The target was a GNAT-family acetyltransferase from Bacillota.

Target sequence: MNIQQWNTSLLAHESFVAVEGNKIVGFGDIDKTGYLDRLYVHKDAQGKGIATALCEKLENAVATTEIVTHASITAKPFFEKRGYVMLKEQQVFRKGIALTNYIMEKKK

Starting nanobody, numbered sequentially along the chain: DVQLQESGGGLVQAGGSLRLSCAASGSISNFFMMGWWRQAPGKEREFVARIVVRNRTGLADSVKGRFTISIDSAENTLALQMNRLKPEDTAVYYCFAKGDGEYWGQGTQVTVSS

The two are predicted to dock like this:
């Protein structure tokens, strides 16, 4: 598993990719305000600690004292194990469909 | 289509106080995070304070104990109370908000003279 920096601009997201061999198997980004925007692991590469490794890079890439993210129902347990706490459960409506997500925060 | 407008900047003596306000064109309840960044001449923009879900605050170490961030729901504004100001607090202060997108104000100048 190899984690590589994708973007380091101070006005843009800090981005990292996870690579196995010559394939990208995961991706994450965080902005300078401490908002972890995306975290994706290819389903064929799940269960290998890739999301954990990406989060370590993302959380350490910003100077804020806290990290904030939106988590799906399925992602919530992962973030809880990483020390995130749920601040709010909410419904987001996309094309008339209600989707539950959670605003979660980790103090660094 | 969301617009943020800062106000309350100005010139103040060291040791003094200022209160910055940030008005939003839409309801601030639509943002899960709001905050303040600042940029001094010749320096990069730096984090000052943020508030998440209207009550979870975070402040930069350099301003802890001196600055307070809050939301006034009745006025639909974000505020930054700045006390015991120092010359190194001199900067343009920018309001930001995150919801369905990321929004920034135009900035307000704060100048602290010794």
């Amino acid at each position: 598993m190899n984690i590589q920096q994708w973007n380091t601009s101070l006005l843009a997201h800090e981005s990292f990719v996870a690579v196995e061999g010559n394939k990208i198997v995961g991706f994450g980004d965080i902005d300078k305000t401490g908002y972890l925007d995306r975290l994706y692991v290819h389903k064929d590469a799940q269960g290998k600690g890739i999301a954990t490794a990406l989060c370590e890079k993302l959380e350490n890439a910003v100077a804020t004292t806290e990290i904030v993210t939106h988590a799906s129902i399925t992602a919530k347990p992962f973030f809880e194990k990483r020390g995130y706490v749920m601040l709010k459960e909410q419904q987001v409506f996309r094309k008339g469909i209600a989707l539950t997500n959670y605003i979660m925060e980790k103090k660094k | 289509d969301v617009q943020l407008q800062e106000s309350g900047g100005g010139l103040v003596q060291a040791g003094g106080s200022l209160r910055l306000s940030c008005a939003a064109s839409g309801s601030i309840s639509n943002f899960f995070m709001m905050g303040w960044w600042r940029q001094a001449p010749g320096k990069e923009r730096e984090f000052v304070a943020r508030i998440v879900v209207r009550n979870r605050t975070g402040l930069a170490d350099s301003v802890k104990g001196r600055f307070t961030i809050s939301i006034d729901s009745a006025e639909n504004t974000l505020a930054l109370q700045m006390n015991r100001l120092k010359p190194e607090d001199t900067a343009v202060y920018y309001c930001f908000a995150k919801g369905d997108g990321e929004y920034w104000g135009q900035g307000t100048q704060v100048t602290v003279s010794s």

All structures and changes in binding were predicted computationally, and none was measured in the lab.

In the first round, the binder mutation K98->Y made the design less likely to bind, by the model. In the starting design, K98 in CDR3 formed a salt bridge with target D31 and lay against target Y35. Tyrosine has no positive charge to offer the aspartate, which may explain the loss, although the variant could not be placed reliably on the target. The starting design remained the running best.

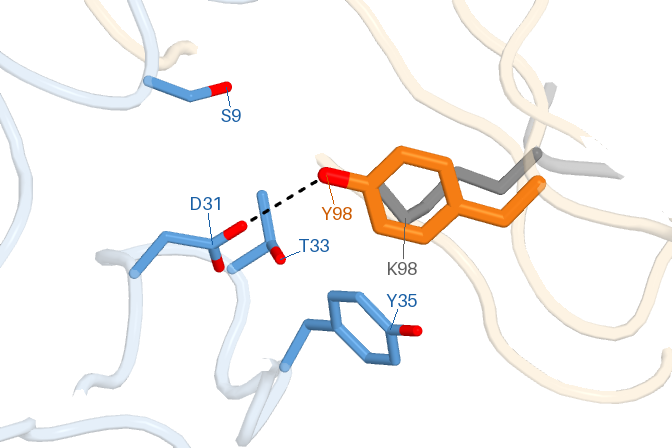
K98->Y is shown near target D31, T33 and Y35, with the old side chain in gray, the new one in orange and target residues in blue. Here and below, any dashes link polar atoms that lie close in one sampled model; the text goes by what most predictions agree on, which may be fewer bonds.

Round 2 tested V52->F in CDR2, which was expected to reduce affinity. The valine had rested against target V68 and L87, a hydrophobic pair on the strands. No dependable arrangement emerged for phenylalanine, but its ring may have been too bulky for that space.

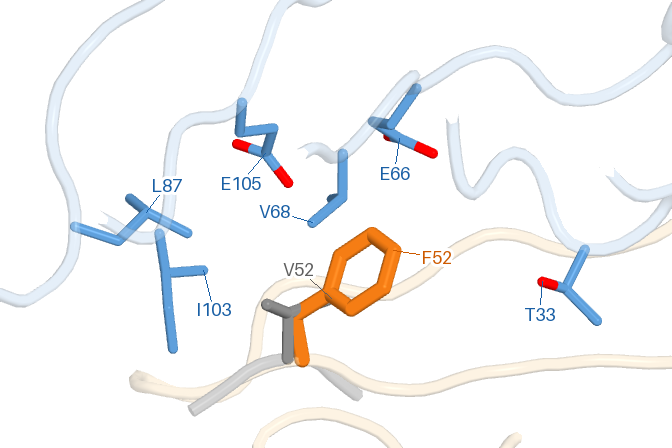
V52->F is shown with target E66, V68, L87, I103 and E105.

With T57->Y/F96->N in round 3, the model rated binding less likely. T57 in CDR2 had only grazed target E66, while F96 in CDR3 covered target T33. Either added bulk at 57 or lost aromatic surface at 96 could have been responsible, and the uncertain structure did not distinguish them.

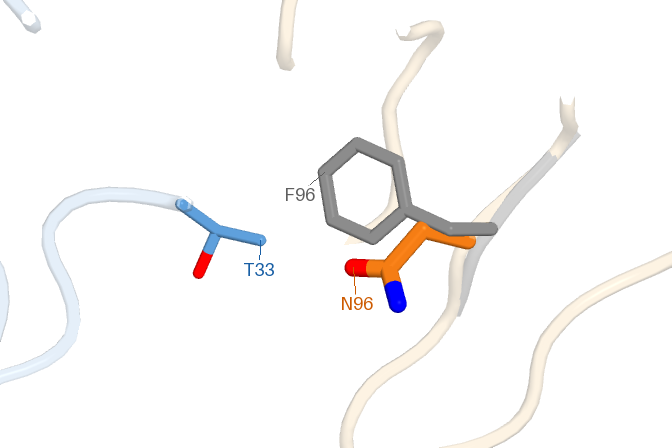
F96->N is shown beside target T33.

Round 4 introduced K98->D, and predicted affinity fell. The new contacts were unresolved, but the mutation put a negative charge where lysine had paired with target D31. As with tyrosine, loss of the salt bridge was a plausible cause, here perhaps compounded by repulsion.

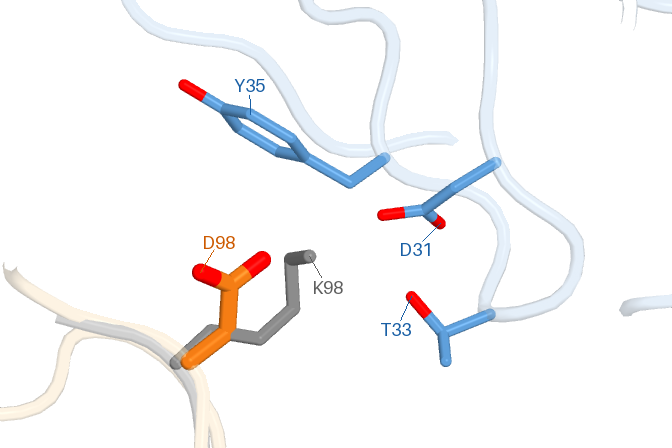
K98->D is laid onto the earlier design's pose, near target D31, T33 and Y35.

F32->I/R56->F, in round 5, was expected to weaken binding. F32 in CDR1 had sat against the rings of target Y35 and H70. R56 in CDR2 had touched target L87 and formed a salt bridge with target E105, though close to the like-charged target K107. The pair removed both an aromatic contact and an ion pair, and with no trustworthy pose neither could be singled out.

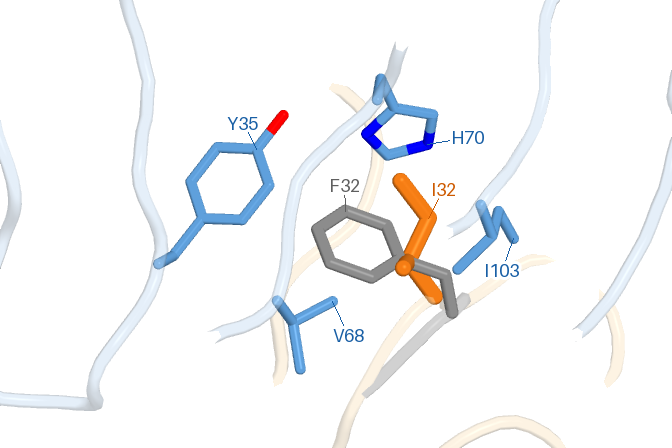
F32->I is laid onto the earlier design's pose, among target Y35, V68, H70 and I103.

In round 6, F32->Y alone lowered the modelled likelihood of binding. Tyrosine retained the ring that had met target Y35 and H70 and added only a hydroxyl. The site may have accommodated that polar group poorly, but the complex was too uncertain to show how.

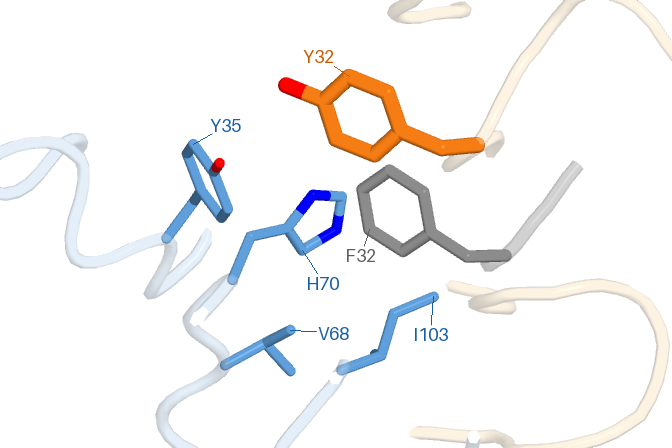
F32->Y is shown with target Y35, V68, H70 and I103.

Round 7 combined F96->M/K98->S in CDR3, for an expected loss of affinity. A flexible chain replaced the ring on target T33, and serine lacked both the charge that had engaged target D31 and the length that had reached target Y35. No reliable contacts were obtained, and either mutation could have contributed.

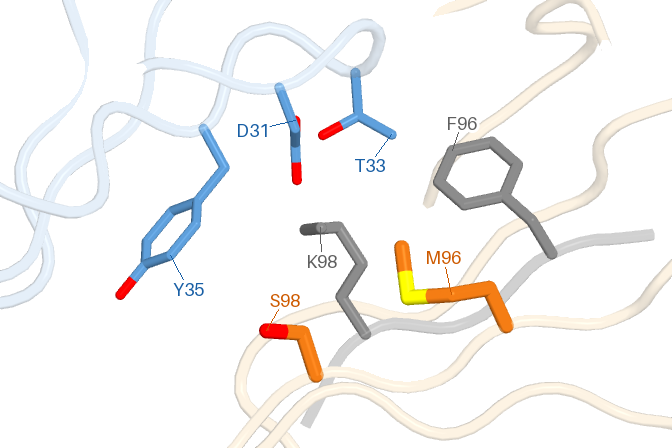
F96->M/K98->S is shown near target D31, T33 and Y35.

R56->W followed in round 8 and left the design less likely to bind, by the model. It removed the positive charge near target K107 but also gave up the salt bridge to target E105. The variant had no well-defined pose; a large ring may have been ill suited to this partly charged surface.

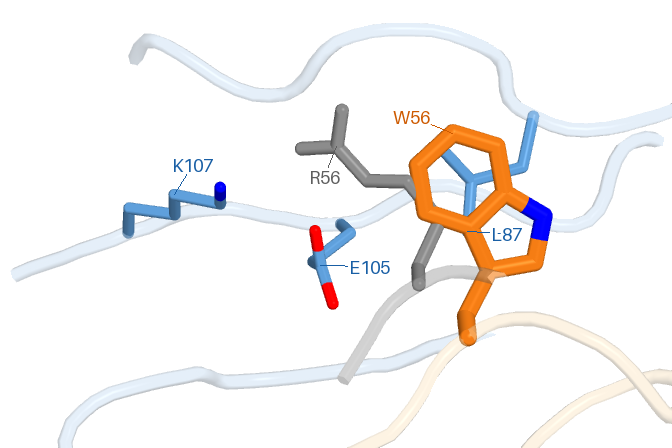
R56->W is shown with target L87, E105 and K107.

Round 9 paired F32->I/K98->S, which reduced predicted affinity. Both original residues had contacted target Y35, with F32 also reaching target H70 and K98 bridging to target D31. Their replacements could not be located with confidence, and the starting design was still the running best.

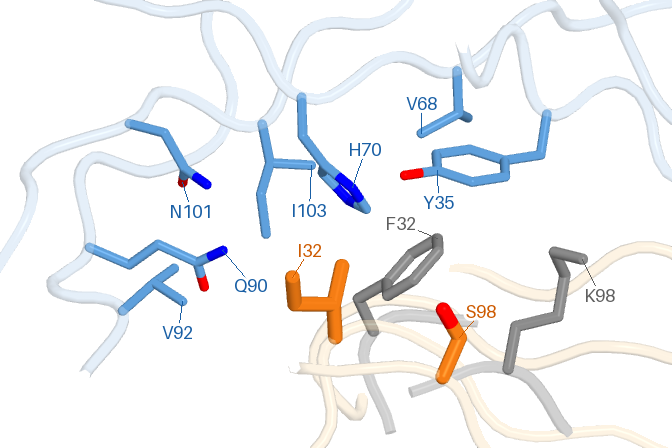
F32->I/K98->S is shown with target residues including Y35, V68, H70 and I103.

In round 10, R50->D in CDR2 was expected to enhance affinity. Arginine had formed salt bridges with target E66 and E105, whereas aspartate sat near the like charge of E66, so charge pairing did not explain the gain. Elsewhere, backbone hydrogen bonds appeared from binder T57 to target K107 and from binder G58 to target E66, while binder W37 lost contact with target T33. The shorter side chain may have let CDR2 settle against the target's strands. R50->D was carried forward in the running best.

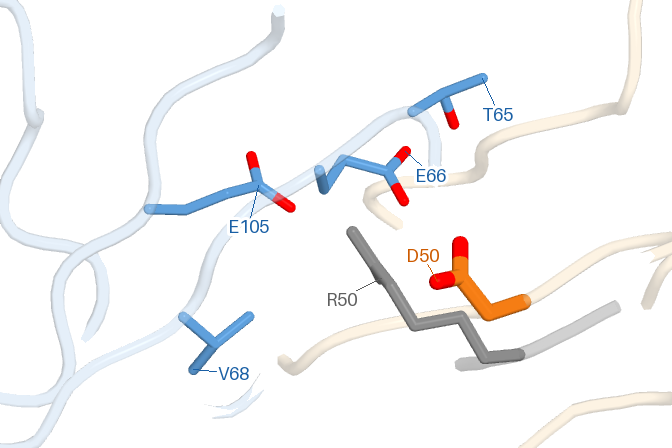
R50->D is shown near target T65, E66, V68 and E105.

Round 11 added R56->S/K98->R, and the design became far more likely to bind, by the model. Whereas R56 had paired with target E105 at the cost of lying near target K107, the small, neutral serine hydrogen-bonded to both. R98 preserved the salt bridge to target D31 and the contact with target Y35. Binder F32 and V53 also gained contact with target I103, and binder W37 returned to target T33. Relief of repulsion at 56 was a plausible contributor, but neither mutation was tested alone. Both entered the running best.

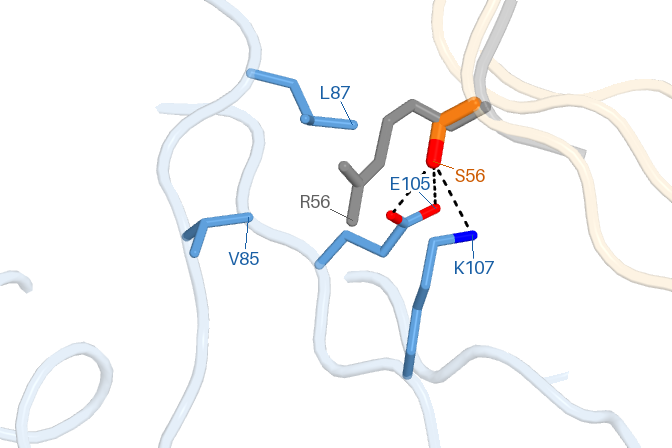
R56->S is shown with target V85, L87, E105 and K107.

D50->R/D100->Q, in round 12, was expected to reduce affinity sharply. The restored arginine formed a salt bridge with target E66 and hydrogen bonds to the backbone of target T33 and E66. In CDR3, Q100 bonded to the backbone of target Q91, whereas D100 had had no consistent partner. However, the binder shifted, separating its F32 from target H70 and its W37 from target K32 and T64. The new polar contacts apparently did not compensate for the rearrangement.

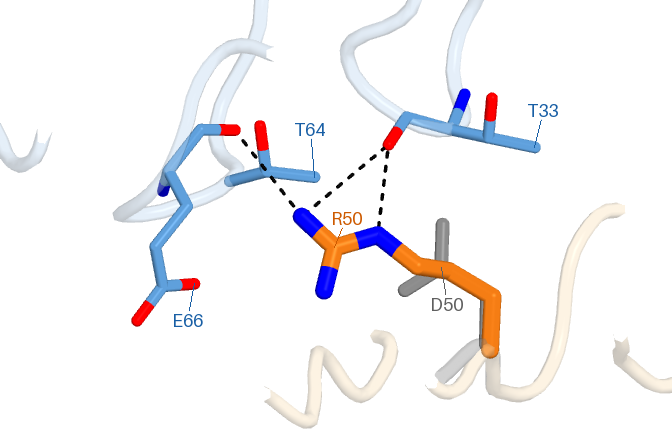
D50->R is shown near target T33, T64 and E66, with the old binder laid onto the new pose.

Round 13 tested D100->Q by itself, and the model found binding far less likely. This mutation was thus sufficient for a large predicted loss without arginine at 50. The contacts offered no explanation, since D100 had no stable hold on the target and the variant could not be positioned reliably.

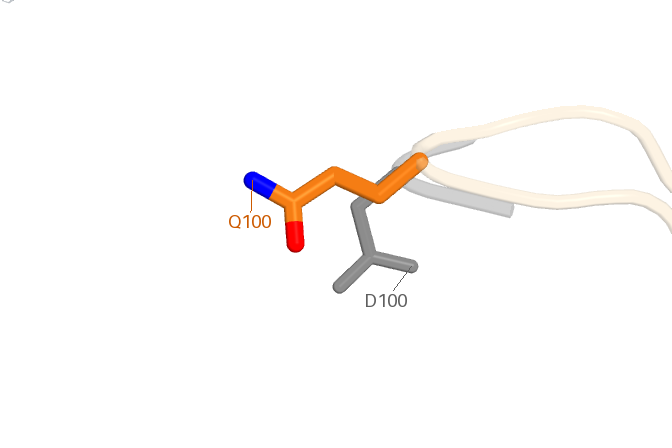
D100->Q is laid onto the earlier design's pose, with no target residue close enough to be drawn.

In round 14, F32->W/D50->R lowered expected affinity. Tryptophan kept the contacts with target Y35, H70 and I103 but lacked the one F32 made with target V68. R50 again bonded to the backbone of target T33 and E66, this time with a salt bridge to target E105. The binder moved, and its M33 also left target V68. Both variants that restored R50 had shifted, suggesting that arginine favored a different seating, although its effect was not isolated in either.

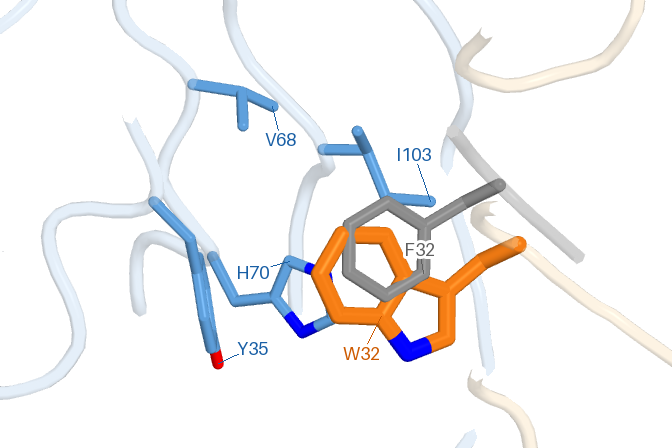
F32->W is shown among target Y35, V68, H70 and I103.

Round 15 brought S56->I and a steep fall in predicted affinity. The isoleucine side chain cannot make the hydrogen bonds that serine had made to target E105 and K107. Its placement was uncertain, but the result agreed with the phenylalanine and tryptophan variants in suggesting that hydrophobic residues suited position 56 poorly.

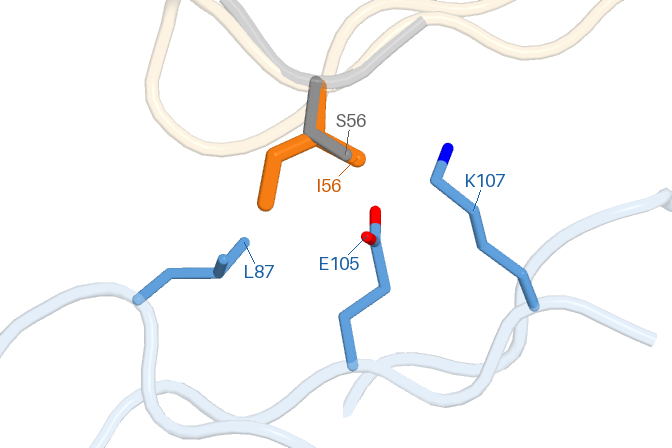
S56->I is laid onto the earlier design's pose, beside target L87, E105 and K107.

In round 16, F32->Y was applied to the current running best and made it far less likely to bind, by the model. Tyrosine hydrogen-bonded to target H70 and stayed against target V68 and I103, but no longer packed against the rings of target Y35 and H70. In CDR2, N55 gained contacts with target L87 and E105, while V52 lost target V68 and V53 lost target L87 and K88. The hydroxyl may have cost more in packing than it returned in hydrogen bonding.

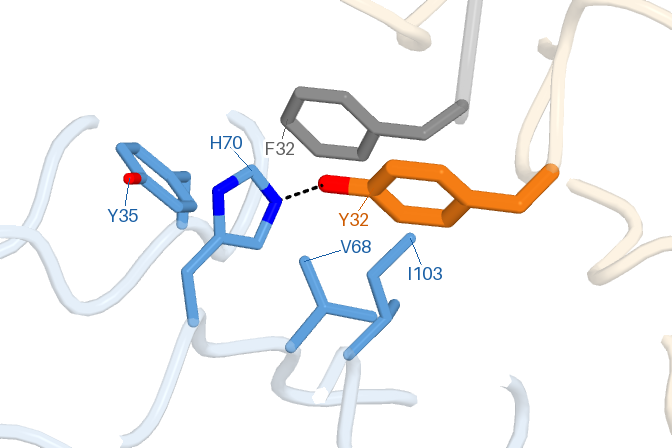
F32->Y is shown beside target Y35, V68, H70 and I103.

The best design overall was that of round 11, carrying R50->D/R56->S/K98->R. By the model, it was far more likely to bind than the starting nanobody, and its interface was predicted with moderate confidence.

Final sequence: DVQLQESGGGLVQAGGSLRLSCAASGSISNFFMMGWWRQAPGKEREFVADIVVRNSTGLADSVKGRFTISIDSAENTLALQMNRLKPEDTAVYYCFARGDGEYWGQGTQVTVSS

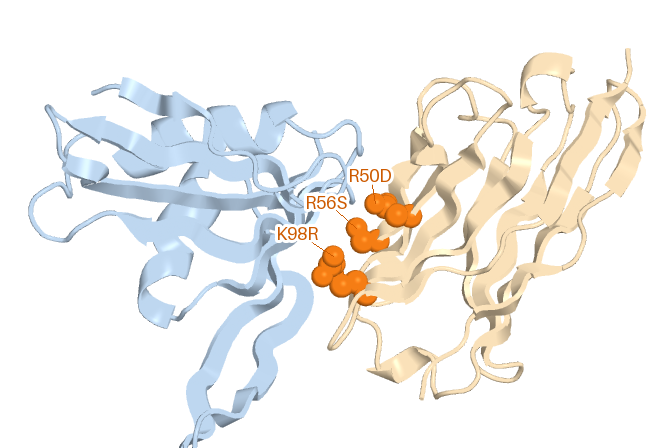
The whole final complex is shown with the target in pale blue, the binder in pale orange and the side chains changed by R50->D/R56->S/K98->R as orange spheres.

Taken together, the predictions favored a closely fitted hydrophobic center. Phenylalanine at binder position 32 met target Y35, V68, H70 and I103, while binder M33, V52 and V53 covered target V68 and L87. The binder's aromatic W37, F47, F96 and W104 lay against the target loops around T33 and T64. Around this center, the preferred design had a long, positive side chain at 98 for target D31 and Y35, and a small hydrogen-bonding one at 56 for target E105 and K107. Aspartate was favored over arginine at 50, possibly because it allowed backbone hydrogen bonds at binder 57 and 58, and over glutamine at 100 for reasons the contacts did not reveal.

The predictions argued against tyrosine at 32, a bulky ring at 52, hydrophobic residues at 56 and loss of the positive charge at 98. Other replacements of F32, and those of F96, fared poorly but were tested only in pairs. Added salt bridges or hydrogen bonds were not favored when they came with the loss of existing packing.